Mutating an antibody Fv against a DUF1801 protein

The target is a DUF1801 domain-containing protein from Paenibacillus: MHEAVAEYVGNLKPHHKRAVLLLRELVLERLPHAEEGFGHGFPLYRLRREPVVGIAHRKKGLMLYIMRPELVASYSDRLAGQLDGKSCICLKRAGKPLRDDLFPVIEEMLLAL

The starting Fv, numbered sequentially along each chain, is: VH: QVQLQQSGPGLVKPSGTLSLTCAVSGASISILYWYSWVRQSPGRGLEWIGGILYSGYTNYSPSLKSRVTMSVDQPKNQFSLHLTSVTAADTAVYYCARVRISEVYWGQGTLVTVSS VL: DIQLTQSPSSLSVSVGDRVTITCRASQAIKYYLAWYQQKPGKAPKLLLYAADFLKSGVPSRFSGSGSGTDFTLTISSLQPEDFATYYCQHQGLTYFFGGGTKVEIK

In silico complex, binder last:
């Protein structure tokens, strides 16, 4: 685990930490060639030095960024209204369970990057 | 230590249903793994049948999709394969597997013979 | 559907030989390819994943290369325990196997 990512997750409340770590595991498993880093205040994943994925805990909730807006748009119907902008998918809101029912869709998008 | 233990009948009549169960020990069924079935017959090599996620989401081989059903039983920590309308071409060793890109755990294999 | 074509289907080799097995995908699959070793009566064993990542505990004489459609498994110096059948597998939404390559003693 990248040092800045470890610090980021270590500062999260336990239930937020578990959700971020689960999403991180999914991303790393599906993008084994991705380089883990940290940028803009959150874990950031690069292919060939270009950012492709971000994982951010925000006030609004747990966010997954997929830095391919055209790819994200092609899945909009299957994301069930969880899109926030062109590249951001809300996977958890405060007081609600993690949307792990969307993991198959996220897996498809990750494999397409 | 994660182990996969297969069970189910080794003999099935033509036109019947092949049914196998895989019990997982040493870990709970996890969203991060596919729970998959693979078979191997003497003329075909290894054939991926399909997989199921913790949530019940399935992905099946297109050539078998019309005859395959998979299920997961989270309380029992088990997952299962059903293949309908079997013929002699379905005679094979069947393996269950717990699968990530970087890691695979296999069941012991079950020879299933389709015979009258 | 992704189809994987392995070549050769079999080869006869001696201990110490350099062995090269190829796998060709019917369409580009990036680096999402695994290599397995299988001995008679046993489940397949994962050797390499994502084209070139060596599974922990697998000897360093095994290596993988390729991306897109053309992939290679190399055994730099064959050992007696390496006589087996080798399979490639797509690691995408579907997990189709190649036809296998039987590596036999000469």
């Amino acid at each position: 685990m990248h040092e800045a990512v470890a610090e980021y997750v270590g500062n999260l409340k336990p239930h937020h930490k578990r959700a971020v770590l689960l999403l991180r595991e999914l991303v790393l498993e599906r993008l084994p060639h991705a380089e883990e880093g940290f940028g803009h205040g959150f874990p950031l994943y690069r292919l060939r030095r270009e950012p492709v994925v971000g994982i951010a805990h925000r006030k609004k909730g747990l966010m997954l960024y997929i830095m391919r807006p055209e790819l994200v748009a092609s899945y909009s119907d299957r994301l069930a209204g969880q899109l926030d902008g062109k590249s951001c998918i809300c996977l958890k809101r405060a007081g609600k369970p993690l949307r792990d029912d969307l993991f198959p869709v996220i897996e498809e998008m990750l494999l397409a990057l | 230590q994660v182990q996969l233990q297969q069970s189910g009948p080794g003999l099935v009549k033509p036109s019947g249903t092949l049914s196998l169960t895989c019990a997982v020990s040493g870990a709970s069924i996890s969203i991060l793994y596919w729970y998959s079935w693979v078979r191997q017959s003497p003329g075909r090599g290894l054939e991926w049948i399909g997989g199921i996620l913790y949530s019940g989401y399935t992905n099946y081989s297109p050539s078998l999709k019309s005859r395959v059903t998979m299920s997961v039983d989270q309380p029992k920590n088990q997952f299962s394969l059903h293949l309908t309308s079997v013929t002699a071409a379905d005679t094979a060793v069947y393996y269950c597997a717990r699968v990530r890109i970087s890691e695979v755990y296999w069941g012991q294999g079950t020879l299933v013979t389709v015979s009258s | 559907d992704i189809q994987l074509t392995q070549s050769p289907s079999s080869l006869s080799v001696s201990v110490g030989d350099r062995v090269t097995i190829t796998c060709r995908a019917s369409q580009a699959i990036k680096y999402y390819l695994a290599w397995y070793q299988q001995k008679p009566g046993k489940a397949p064993k994962l050797l390499l994943y994502a084209a070139d990542f060596l599974k922990s505990g697998v000897p360093s004489r095994f290596s993988g290369s390729g991306s897109g459609t053309d992939f290679t498994l190399t055994i730099s110096s064959l050992q007696p325990e390496d006589f087996a059948t080798y399979y490639c597998q797509h690691q995408g939404l579907t997990y189709f196997f190649g036809g296998g390559t039987k590596v036999e003693i000469k």

All structures here are computed, and calculation rather than measurement decides whether a mutation strengthens binding, weakens it or leaves it alone.

The first mutant combines light-chain Y31W and A50F, and is strongly disfavored by the calculation. In the starting design, which serves as the baseline, light-chain Tyr31 rests against target Pro32 and His33, while light-chain Ala50 touches the same proline and hydrogen-bonds through its backbone to the histidine. The mutant cannot be placed reliably on the target. Two enlarged side chains may crowd this target loop, though their effects cannot be separated.

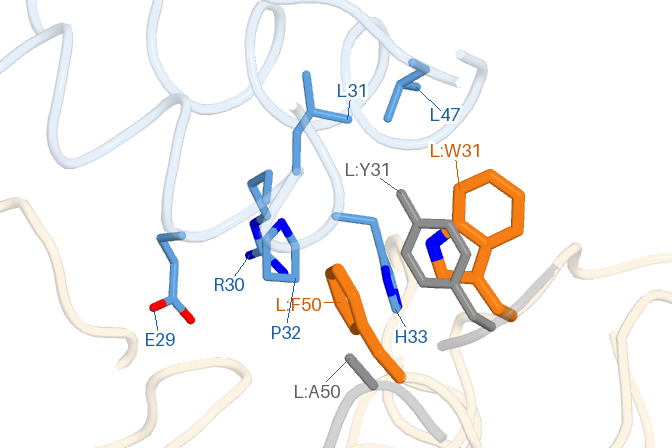
Light-chain Y31W and A50F near target Pro32 and His33, with old side chains gray, new ones orange and target residues blue. Dashes in these pictures mark polar contacts in a single prediction; a bond that most other predictions lack is treated as absent in the text.

Heavy-chain L53N with light-chain F53E and G92A is disfavored. Heavy-chain Leu53 lies against target Pro104, which asparagine hardly reaches. Light-chain Glu53 keeps the phenylalanine's contact with target His33 but loses Pro32, and heavy-chain Ser102 loses its hydrogen bonds to target Glu29. Light-chain Ala92 gains packing against target Leu111, but reduced nonpolar contact with the prolines plausibly outweighs it.

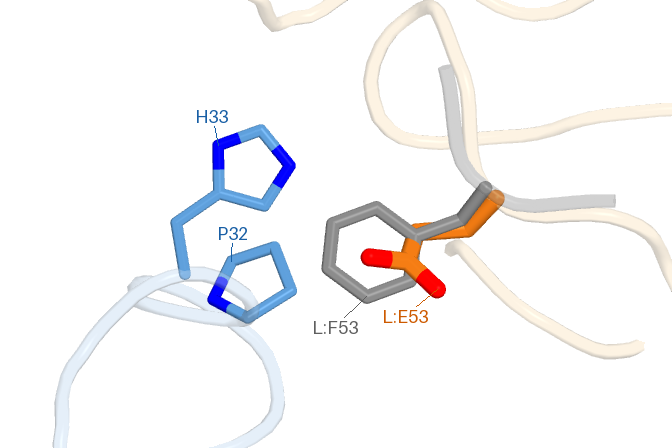
Light-chain F53E beside target Pro32 and His33.

The calculation strongly disfavors heavy-chain R100M on its own. Arg100, in CDR-H3, forms salt bridges with target Glu25 and Glu29, and with methionine there the model finds no dependable binding arrangement. A reasonable inference is that this loop benefits from a positive charge near the acidic face of the target helix.

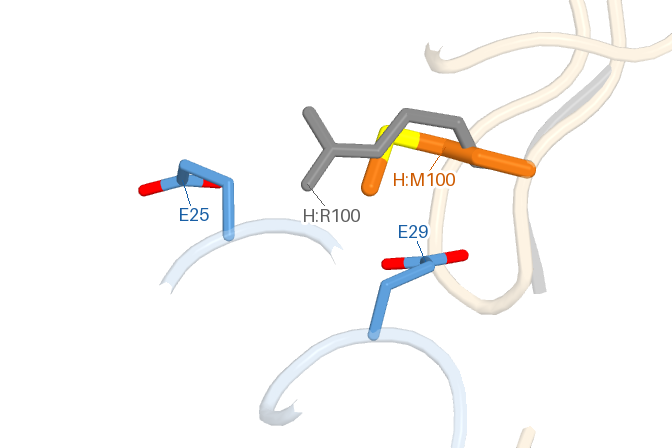
Heavy-chain R100M, overlaid on the baseline pose, with target Glu25 and Glu29.

Light-chain Y31S, another single mutation, is disfavored. The tyrosine ring covers target Pro32 and His33, whereas serine only grazes the histidine. Serine retains a hydroxyl group but lacks the ring's reach and flat surface, which are probably what suit this part of the target.

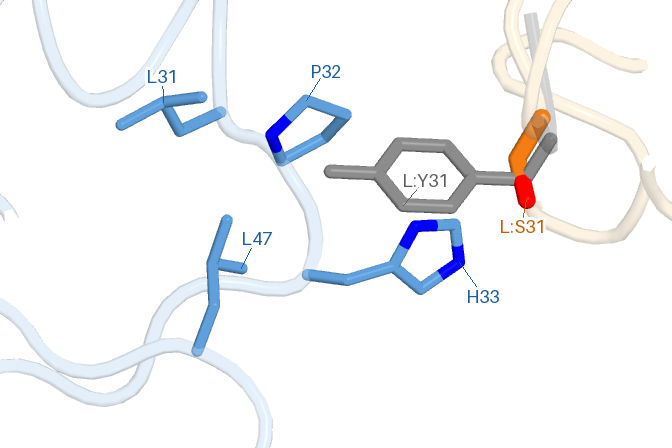
Light-chain Y31S with target Leu31, Pro32, His33 and Leu47.

Together, light-chain K30M, A50Q and G92Q are strongly disfavored. In the baseline, light-chain Lys30 hydrogen-bonds to the backbone of target Leu111, Ala112 and Leu113, which a methionine side chain cannot do. The glutamines replace very small residues beside target Pro32 and Leu111. No trustworthy pose emerges, so lost hydrogen bonds and crowding both remain possible causes.

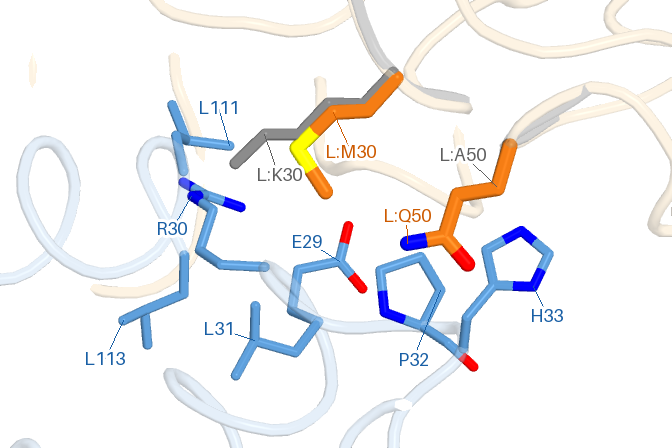
Light-chain K30M and A50Q, overlaid on the baseline pose, with target Pro32, His33, Leu111 and Leu113.

Pairing heavy-chain Y57H with R100T gives a mutant that the calculation strongly disfavors. Heavy-chain Tyr57 normally leans on target Pro104, and histidine offers a smaller, more polar ring. Threonine cannot reproduce the arginine's salt bridges to target Glu25 and Glu29. The pose is uncertain, as with R100M, which suggests the lost charge matters without excluding a cost from Y57H.

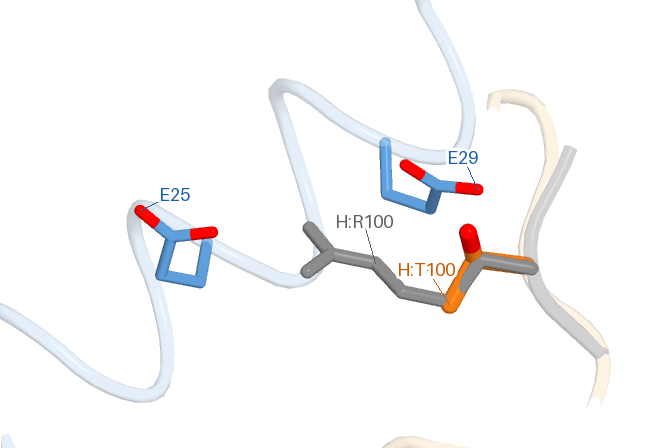
Heavy-chain R100T, overlaid on the baseline pose, with target Glu25 and Glu29.

Light-chain F53L is favored by the calculation and becomes the baseline. Leucine contacts target Pro32 and His33 as phenylalanine does, so an aromatic ring seems unnecessary here. Neighboring light-chain Asp52 gains a hydrogen bond to target His33, and light-chain Lys30 trades its bond to target Leu111 for packing against Ala112 and Leu113. The smaller hydrophobic side chain may let the light chain settle more comfortably.

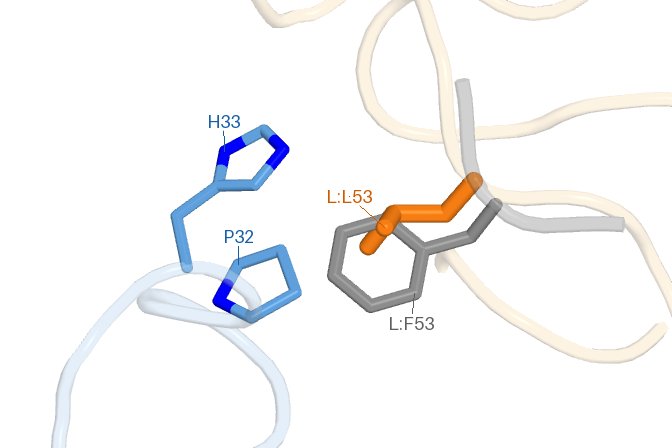
Light-chain F53L beside target Pro32 and His33.

On this baseline, light-chain Y31L plus G92A is strongly disfavored. Leucine keeps the tyrosine's contact with target His33 but misses Pro32. Light-chain Ala50 also loses its backbone hydrogen bond, and light-chain Lys30 its new packing, although Ala92 meets target Leu111 more fully than glycine does. The result agrees with Y31S in suggesting a need for the tyrosine, but G92A may share the cost.

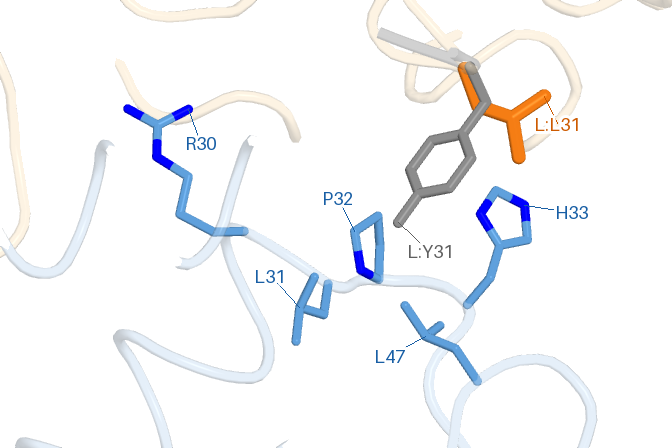
Light-chain Y31L near target Pro32, His33 and Leu47.

Heavy-chain R100M, now accompanied by S102K, is favored, and both mutations join the baseline. Met100 gives up the salt bridges but still lies against target Glu29. Lys102 bonds to that glutamate through its backbone, in place of the serine's side-chain bond. Elsewhere, heavy-chain Leu32 gains a backbone hydrogen bond to target Arg30, and light-chain Tyr49 reaches target Pro32. Lysine may restore the positive charge that R100M alone removes, though it forms no modelled salt bridge and the background now also includes light-chain F53L.

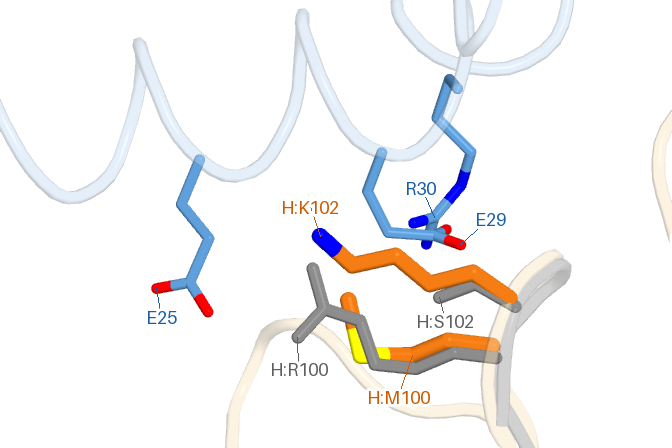
Heavy-chain R100M and S102K with target Glu25, Glu29 and Arg30.

A mutant carrying heavy-chain W34Q and I101M with light-chain K30R is disfavored. Heavy-chain Trp34 both presses against target Glu107 and hydrogen-bonds to it, while glutamine makes no lasting contact. Heavy-chain Met101 preserves the isoleucine's contacts, and light-chain Arg30 keeps a hydrogen bond to target Ala112 but loses the packing there. Removing the tryptophan is the likeliest cause, though it is not tested alone.

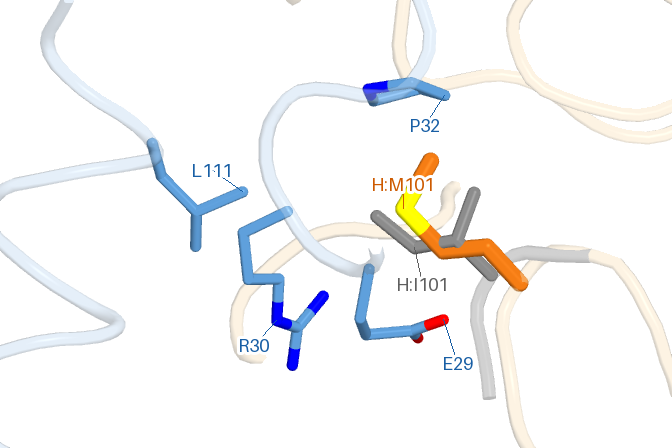
Heavy-chain I101M among target Glu29, Arg30, Pro32 and Leu111.

Light-chain Y49F, L53A and L93K are jointly disfavored by the calculation. Phe49, in the framework, still touches target Pro32, but Ala53 is too short to hold the leucine's contacts with target Pro32 and His33. Light-chain Lys93 gains a salt bridge to target Glu108 while giving up contact with Leu111. The added charge pair apparently does not repay the lost hydrophobic packing.

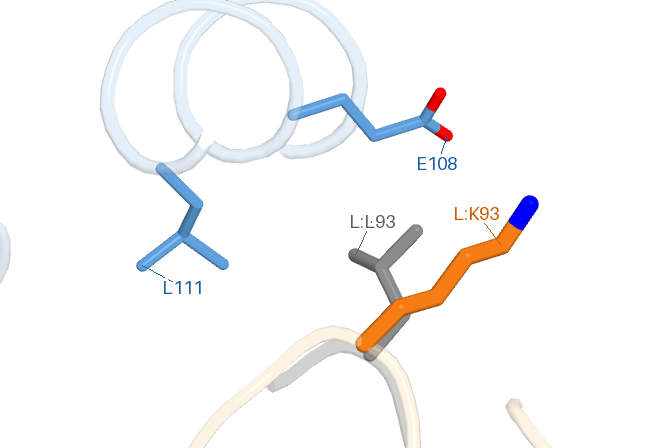
Light-chain L93K beside target Glu108 and Leu111.

Heavy-chain I31V with L53V comes out about even, so the baseline stands. Val31 reaches target Leu22, Asp100 and Phe103 just as isoleucine does. Heavy-chain Val53 largely withdraws from target Pro104, and light-chain Tyr49 slips off target Pro32, suggesting that neither contact contributes much.

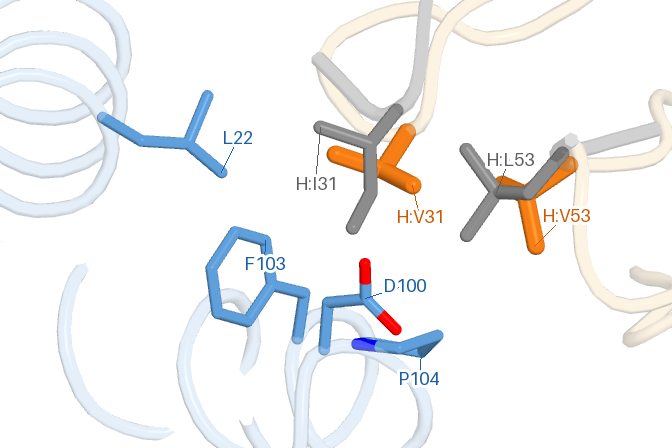
Heavy-chain I31V and L53V with target Leu22, Asp100, Phe103 and Pro104.

Combining heavy-chain I31V with Y54R is neither favored nor disfavored, and is not carried forward. Valine again keeps its contacts, and Arg54 forms a salt bridge with target Asp100, which the tyrosine only brushes. Meanwhile heavy-chain Leu32, Met100 and Ile101 lose contacts around target Glu29 and Arg30, perhaps cancelling the gain.

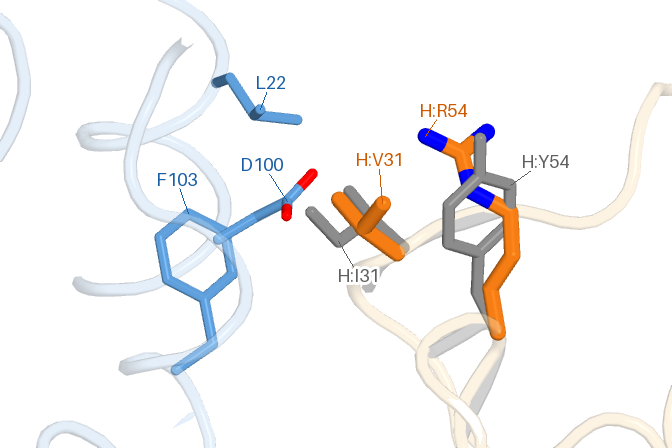
Heavy-chain I31V and Y54R with target Leu22, Asp100 and Phe103.

Heavy-chain Y54R alone is likewise neutral, leaving the baseline unchanged. This time the arginine has no persistent partner on the target, and the same contacts around target Glu29 and Arg30 disappear. Since the outcome is similar with or without the salt bridge, that interaction probably adds little.

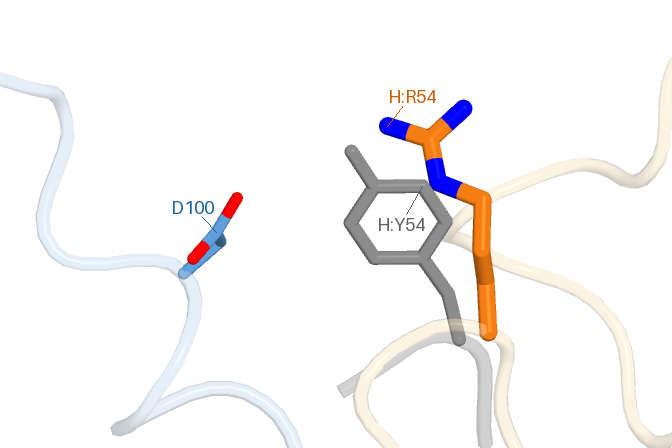
Heavy-chain Y54R near target Asp100.

Heavy-chain L32I and Y57N, made with light-chain Y49L, are disfavored. Heavy-chain Ile32 retains contact with target Leu22, Glu25 and Leu26 and adds Phe103, but loses the backbone hydrogen bond to target Arg30. Heavy-chain Asn57 still meets target Pro104, whereas light-chain Leu49 leaves target Pro32. With further gains and losses elsewhere, the contacts point to no single cause.

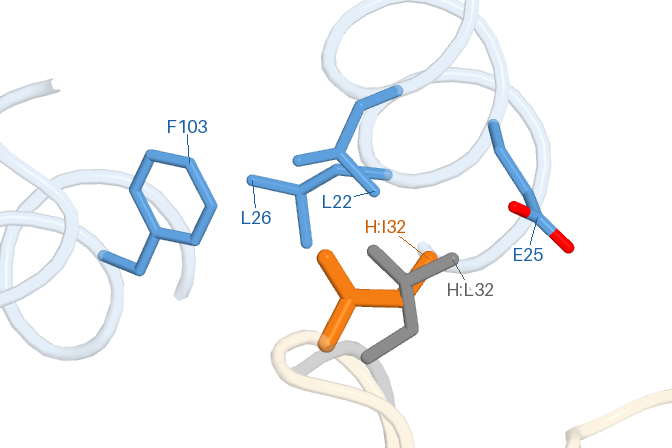
Heavy-chain L32I among target Leu22, Glu25, Leu26 and Phe103.

Introducing heavy-chain M100R and I101K with light-chain L53K is strongly disfavored by the calculation. Arg100 recovers its salt bridges to target Glu25 and Glu29, and light-chain Lys53 keeps the leucine's contacts. Heavy-chain Lys101, however, loses target Pro32 and brings a positive charge close to target Arg30. Hydrogen bonds from heavy-chain Leu32 and Trp34 also vanish. Repulsion is a plausible explanation, since the acidic patch has a basic residue right beside it.

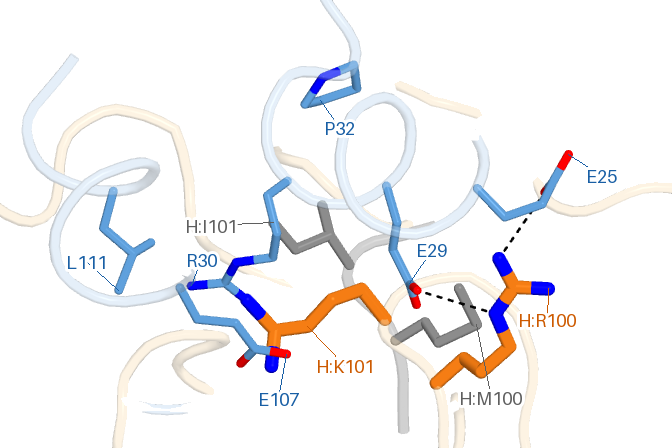
Heavy-chain M100R and I101K near target Glu25, Glu29, Arg30 and Pro32.

Heavy-chain I31V and L53V return with light-chain Y95K, and the calculation favors this mutant, so all three enter the baseline. The valines behave as before, and because they are neutral as a pair, the improvement can be traced to Y95K in this setting. Yet light-chain Tyr95 scarcely reaches target Glu107, and lysine makes no stable target contact. The effect seems indirect: heavy-chain Tyr57 gains hydrogen bonds to target Arg78 and Glu108, and the added charge may complement the nearby acidic helix.

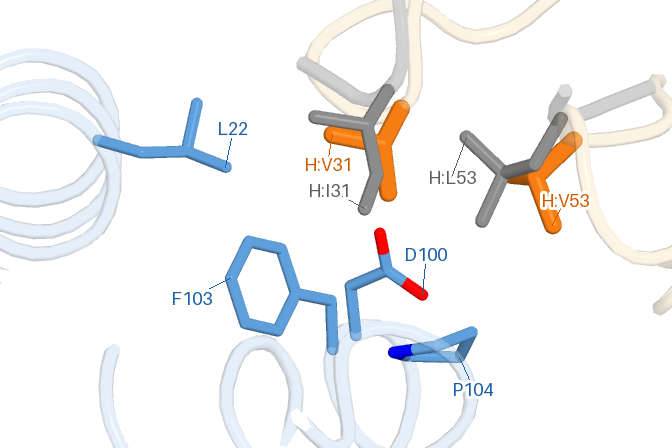
Heavy-chain I31V and L53V beside target Leu22, Asp100, Phe103 and Pro104.

Light-chain Y32F is disfavored. Phenylalanine still sits against target Leu111 but lacks the hydroxyl that hydrogen-bonds to the backbone of target Arg30. Heavy-chain Tyr54 gains contacts with target Asp100 without making up the difference. As the mutation removes only the hydroxyl, that hydrogen bond very likely matters.

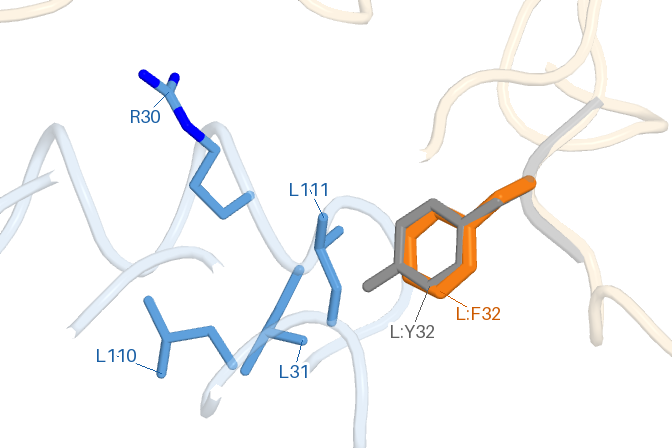
Light-chain Y32F with target Arg30, Leu31, Leu110 and Leu111.

The best design carries heavy-chain I31V, L53V, R100M and S102K with light-chain F53L and Y95K, and the calculation strongly favors it over the start. Its sequence is: VH: QVQLQQSGPGLVKPSGTLSLTCAVSGASISVLYWYSWVRQSPGRGLEWIGGIVYSGYTNYSPSLKSRVTMSVDQPKNQFSLHLTSVTAADTAVYYCARVMIKEVYWGQGTLVTVSS VL: DIQLTQSPSSLSVSVGDRVTITCRASQAIKYYLAWYQQKPGKAPKLLLYAADLLKSGVPSRFSGSGSGTDFTLTISSLQPEDFATYYCQHQGLTKFFGGGTKVEIK

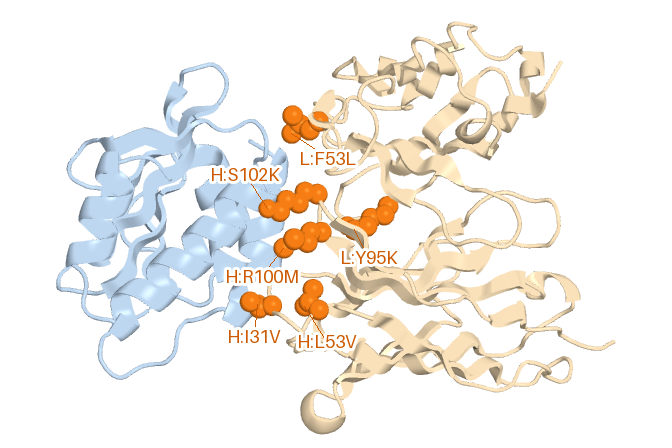
The whole final complex, with the target pale blue, the Fv pale orange and side chains that differ from the start as orange spheres.

Against this target, the predictions favor closely fitted packing around its Pro32 and His33 loop, supplied by light-chain Tyr31, a small Ala50 and an aliphatic Leu53. They also favor hydrogen bonds to the target backbone, most clearly from light-chain Tyr32 and probably from light-chain Lys30. Along the target helices, the preferred designs keep aliphatic side chains at heavy-chain positions 31, 32 and 101 and light-chain position 93, with heavy-chain Trp34 on target Glu107 and heavy-chain Tyr57 on target Pro104, although the evidence for these comes from combined mutations.

Positive charge is favored when well placed: at heavy-chain position 100 or 102 near target Glu25 and Glu29, best as Met100 with Lys102, and at light-chain position 95. The predictions weigh against stripping that charge from CDR-H3, and against mutants that put lysine next to target Arg30, crowd the target's Pro32 loop or give up established packing while adding a salt bridge.